Interviewer: The binder, an antibody Fv, covers a mostly helical surface, part charged and part hydrophobic, on a plasmid stabilization protein from an unclassified Stenotrophomonas. Numbering runs sequentially along each chain.

Target: MTVTWKPTALEDRHRLLEAALLLAIAKPDPHLFAAAVARDESFQAEGAGLDGVATFKRGPEPGSYVYTTQDGHFVLLYSRDSGQVEIERVYPARSNWKSTV

Starting heavy chain (HC) and light chain (LC): VH: EVQLQESGPGLVKPGGSLSLSCAASGFTIENYILSWVRQTPERGLEWVAYIRFSGKTYYAPSTVKGRFTVSRDNAKNTLYLQMNSLTSEDTAVYYCAANEPVLLFFFQYWGQGTLVTVSS VL: DIQMTQSPASLSASVGDRVTITCRASENIVVVLAWYQQKPGKSPKLLVYNANKLQEGVPSRFSGSGSGTDFSLTISSLQPEDFATYYCQHGNVRTATFGSGTKLEIK

How do they meet?

Designer: Every structure and binding outcome here is computed, not measured. HC CDR-H2 faces target Leu10, Glu11 and His14, while CDR-H3 and LC CDR-L1 cover a hydrophobic patch that includes target Leu17, Leu21, Pro30 and Phe33.

Interviewer: How does HC N31T/F53H/S54D affect recognition of the target?

Designer: Predicted recognition suffers. HC Asn31 and Phe53 originally rest on target Leu10, and HC Phe53 and Ser54 on target Glu11. The variant has no reliable placement. An aspartate near that glutamate may be repelled, but the replacements cannot be judged separately.

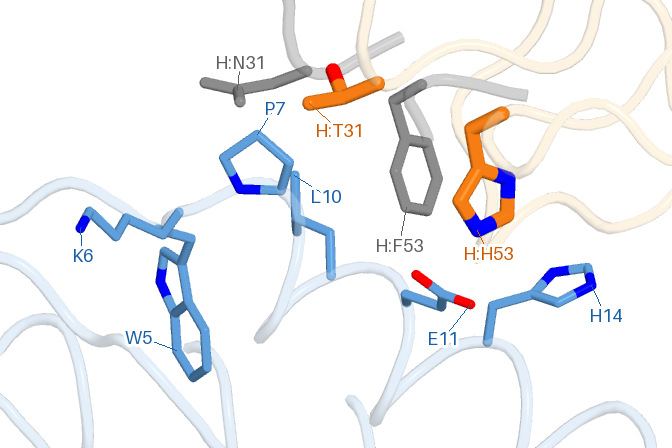
HC F53H/N31T near target Leu10 and Glu11, with old side chains gray, new ones orange and target residues blue. In every panel, a dashed line is a polar contact in that particular model; the text counts only contacts that most of the models share.

Interviewer: Would LC V93L hurt how the binder sticks?

Designer: No, likely no real effect. In CDR-L3, leucine keeps valine's contact with target Glu18 and also reaches Leu22, without predicted benefit. The starting design stays.

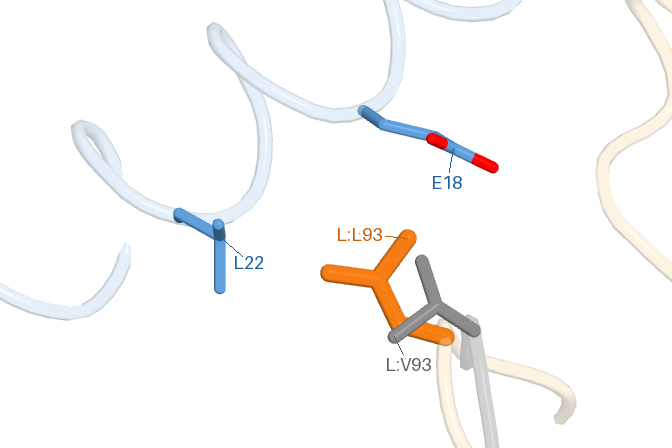
LC V93L beside target Glu18 and Leu22.

Interviewer: Is HC L104T with LC V30E worth pursuing?

Designer: No, it is predicted to bind far worse. HC Leu104 lies against target Leu17 and Phe33, and LC Val30 against target Ala24, Ile25 and Pro30. The variant's position is uncertain, but polar and charged side chains probably suit this greasy patch poorly.

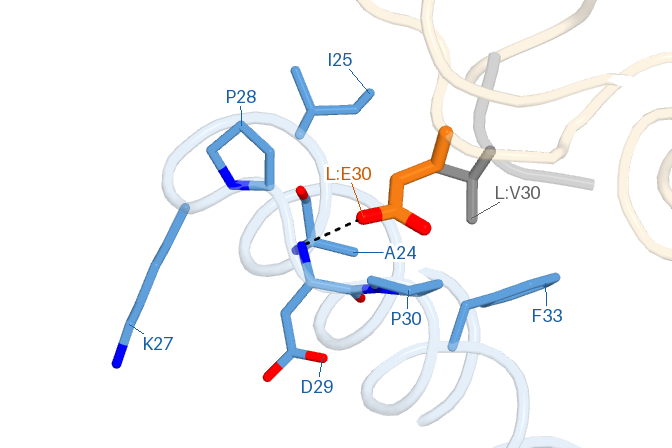
LC V30E among target Ala24, Ile25 and Pro30.

Interviewer: Does HC N31W/F53E bind more tightly or more loosely?

Designer: Far more loosely, by prediction, with no dependable arrangement. Both original residues touch target Leu10. Tryptophan may crowd that spot, or glutamate may be repelled by target Glu11, which the phenylalanine also contacts.

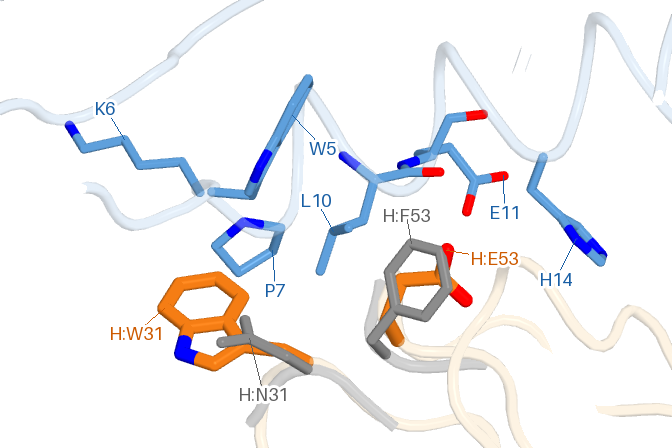
HC F53E/N31W laid onto the earlier design's pose, near target Leu10 and Glu11.

Interviewer: Would switching to HC N31S/F53Y improve our hit?

Designer: Yes, a predicted improvement, and both replacements carry forward. HC Ser31 only grazes target Leu10. HC Tyr53 keeps phenylalanine's contacts, adds target Pro7 and His14, and makes a hydrogen bond to His14 and a backbone one to Glu11. HC Ser54 also gains a backbone hydrogen bond to that glutamate. A ring with a polar tip plausibly suits this mixed surface, though the serine replacement may contribute.

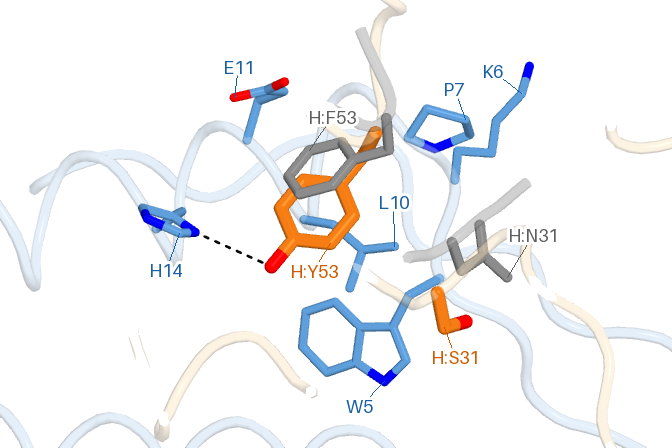
HC F53Y/N31S beside target Pro7, Leu10, Glu11 and His14.

Interviewer: What does HC Y53K do to recognition?

Designer: It suffers greatly in the prediction, and the binder finds no convincing placement. A flexible, charged lysine probably cannot replace the ring's broad contact with target Pro7, Leu10, Glu11 and His14.

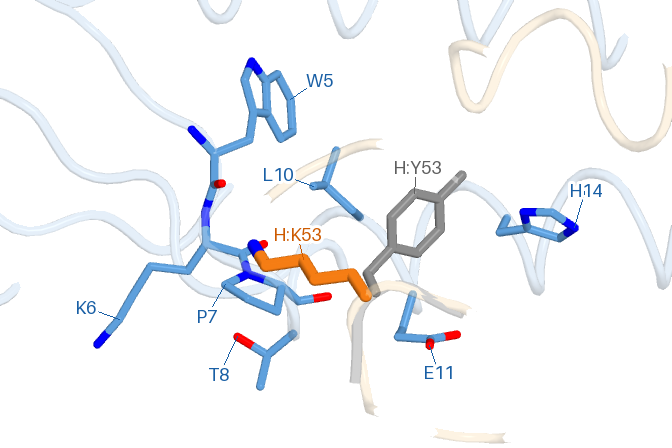
HC Y53K laid onto the earlier design's pose, near target Pro7, Leu10 and His14.

Interviewer: Would HC R52L/Y53R hurt binding?

Designer: Yes, it's predicted to hurt badly. It removes both the tyrosine ring and HC Arg52, which forms salt bridges with target Glu11 and Glu18. The resulting structure is unreliable, and either loss could matter.

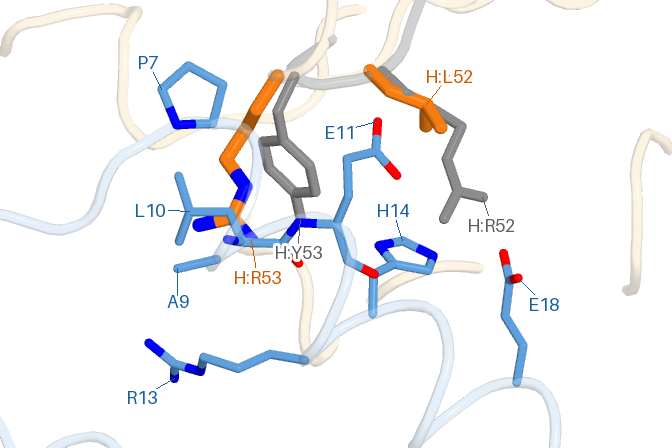
HC Y53R/R52L laid onto the earlier design's pose, near target Glu11, His14 and Glu18.

Interviewer: Is LC N28I worth pursuing?

Designer: No, modelled binding is worse. This CDR-L1 asparagine brushes target Ile25 and Pro28, whereas isoleucine makes no lasting contact. Elsewhere HC Ile33 loses target His14 and HC Pro101 gains target Leu10, so the binder may shift.

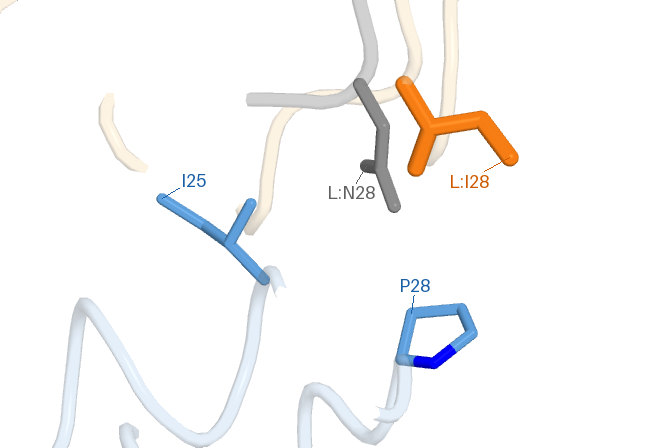
LC N28I near target Ile25 and Pro28.

Interviewer: Does LC V31L/V32A/N92S bind more tightly or more loosely than the best design so far?

Designer: More tightly, by prediction, and all three are kept. LC Leu31 retains target Phe33 and adds Pro30. LC Ala32 keeps target Leu21 but gives up Phe33, which LC Asn50 now touches. LC position 92 has no consistent contact either way. A larger side chain beside a smaller one may fit the hydrophobic patch better.

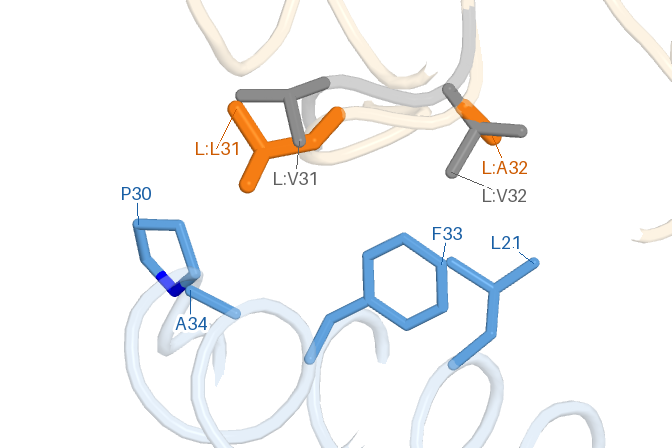
LC V31L/V32A beside target Leu21, Pro30 and Phe33.

Interviewer: Would HC S31D/Y53D improve our hit?

Designer: No, a large predicted setback, with no trustworthy pose. Acids replace a serine that skims target Leu10 and a ring that covers Leu10, Glu11 and His14. Lost packing and charge repulsion are both plausible causes.

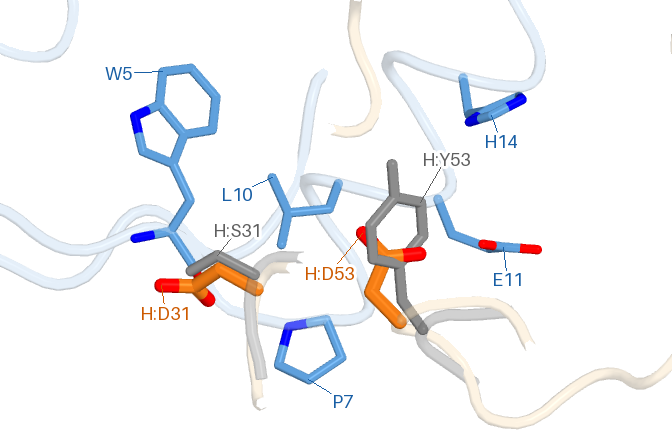
HC Y53D/S31D laid onto the earlier design's pose, near target Leu10 and Glu11.

Interviewer: How does HC R52S/P101A affect recognition?

Designer: Predicted recognition looks essentially the same, so neither is kept. HC Ser52 trades arginine's salt bridges for a hydrogen bond to target Glu11. In CDR-H3, proline's packing against target Leu10 and Arg13 gives way to glancing contacts. The salt bridges therefore seem dispensable, at least in this pairing.

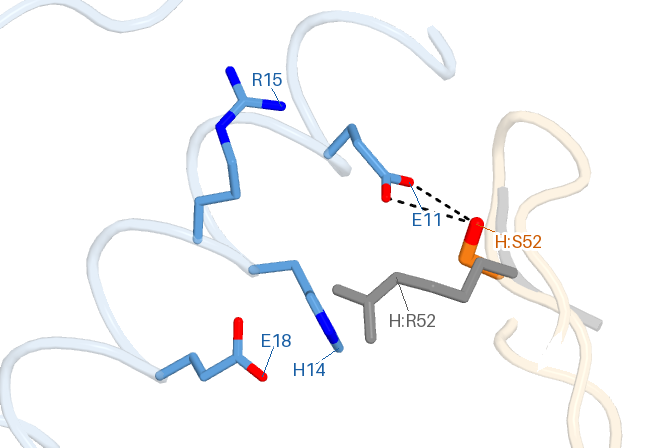
HC R52S near target Glu11, His14 and Glu18.

Interviewer: Would HC N99T hurt how it sticks?

Designer: No, it is expected to help, and it carries forward. Neither residue at this CDR-H3 position holds a contact with the target, so contacts don't explain the gain.

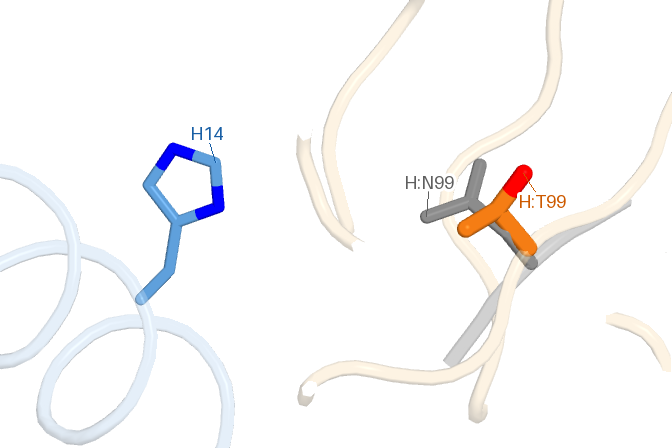
HC N99T with target His14.

Interviewer: Is HC T28S/K56E worth pursuing?

Designer: No, computed binding is worse. HC position 28 in CDR-H1 stays out of contact. Unlike the lysine, HC Glu56 in CDR-H2 forms a salt bridge with target Arg15, but it also sits near Glu11. HC Ser54 loses its packing and backbone hydrogen bond with that glutamate. Repulsion may outweigh the new bridge.

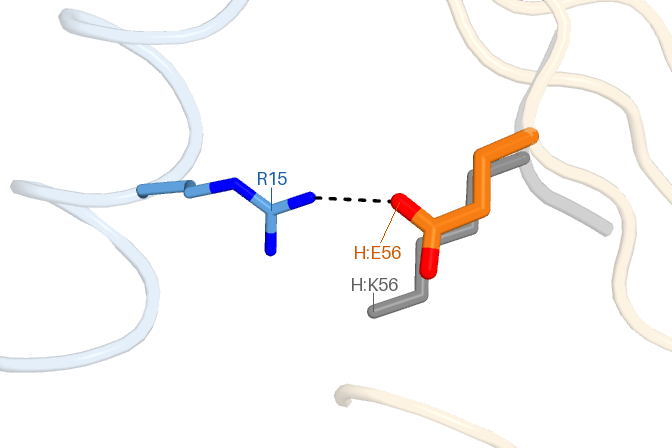
HC K56E beside target Arg15.

Interviewer: Does LC G91Y bind more tightly or more loosely?

Designer: More loosely, in the prediction. Neither residue at this CDR-L3 position engages the target, but CDR-H3 contacts rearrange: HC Phe105 loses target Leu21, for example, and HC Leu104 gains it. The added bulk may displace that loop.

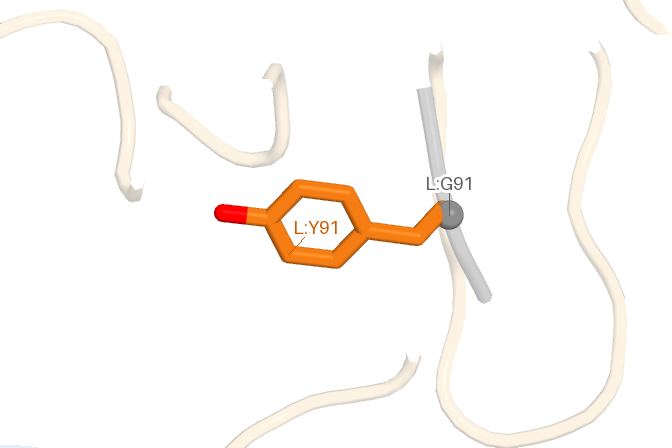
LC G91Y, with no target residue close enough to draw.

Interviewer: Would HC K56E/F106A with LC R94K improve our hit?

Designer: No, a large computed setback. None of the original residues holds a target contact, and of the new ones only HC Glu56 grazes target Arg15. HC Arg52 loses packing against target Glu11 and His14, and HC Ser54 its backbone hydrogen bond, so the harm may be indirect.

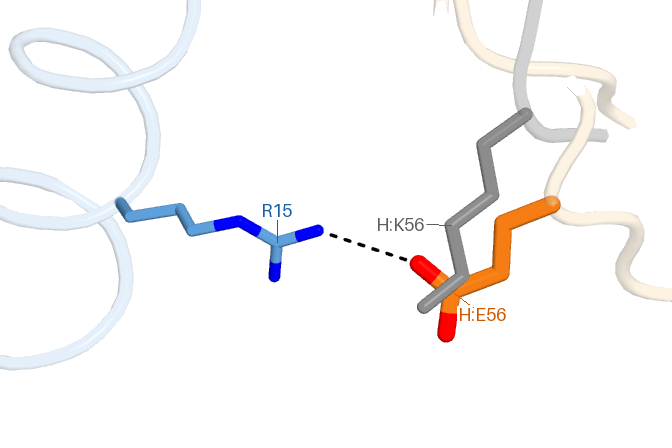
HC K56E near target Arg15.

Interviewer: What does HC T28S/L34M do to recognition?

Designer: It is predicted to stay about the same, and neither is kept. These CDR-H1 positions make no regular target contact before or after. This hints that K56E is the harmful part of HC T28S/K56E.

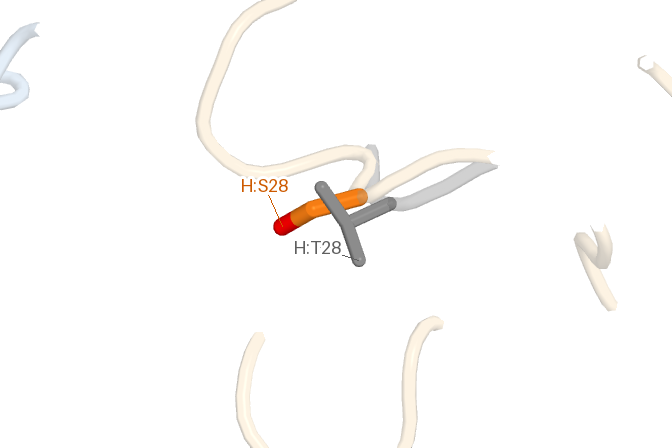
HC T28S, with no target residue near enough to show.

Interviewer: Would HC K56E with LC G91Y/A96M hurt binding?

Designer: Yes, it's predicted to hurt. The LC positions stay out of contact. HC Glu56 again pairs with target Arg15 while approaching Glu11, and HC Ser54 loses its hydrogen bonds to that glutamate. Since LC G91Y is unfavorable alone, the acid may be only part of the cause.

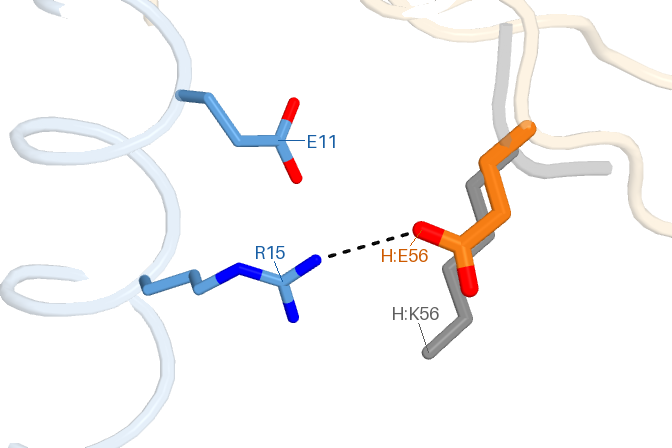
HC K56E near target Glu11 and Arg15.

Interviewer: Which design is best overall?

Designer: The one with HC N31S/F53Y/N99T and LC V31L/V32A/N92S. It is predicted to bind far better than the start, with a confidently modelled interface.

Its sequences: VH: EVQLQESGPGLVKPGGSLSLSCAASGFTIESYILSWVRQTPERGLEWVAYIRYSGKTYYAPSTVKGRFTVSRDNAKNTLYLQMNSLTSEDTAVYYCAATEPVLLFFFQYWGQGTLVTVSS VL: DIQMTQSPASLSASVGDRVTITCRASENIVLALAWYQQKPGKSPKLLVYNANKLQEGVPSRFSGSGSGTDFSLTISSLQPEDFATYYCQHGSVRTATFGSGTKLEIK

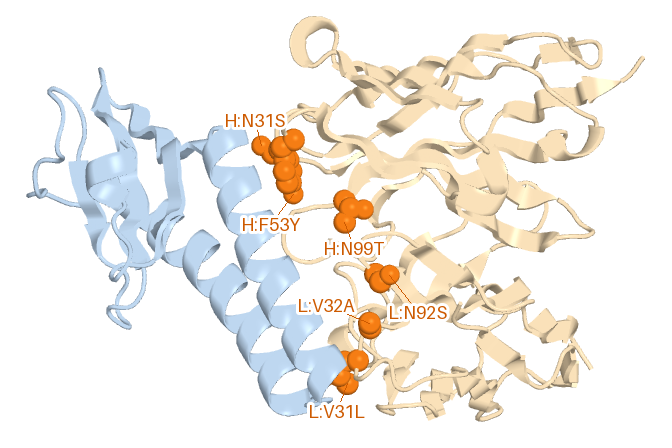
The whole final complex, with the target pale blue, the binder pale orange and side chains that differ from the start as orange spheres.

Interviewer: What does this target want from a binder?

Designer: The predictions favor a large, uncharged aromatic ring at HC 53, tyrosine in the best design, over target Pro7, Leu10, Glu11 and His14. Beside it they favor polar partners for target Glu11: serine at HC 54, and arginine or possibly serine at HC 52. Nonpolar HC Leu104 and Phe105 and LC Val30, Leu31 and Ala32 suit the patch formed by target Leu17, Leu21, Ile25, Pro28, Pro30 and Phe33. Threonine is preferred to asparagine at HC 99, for reasons the contacts don't reveal.

They disfavor lysine at HC 53, isoleucine at LC 28 and tyrosine at LC 91. With less certainty, because the evidence comes from combined replacements, they also disfavor acids at HC 53, 54 and 56 and polar side chains at HC 104 and LC 30.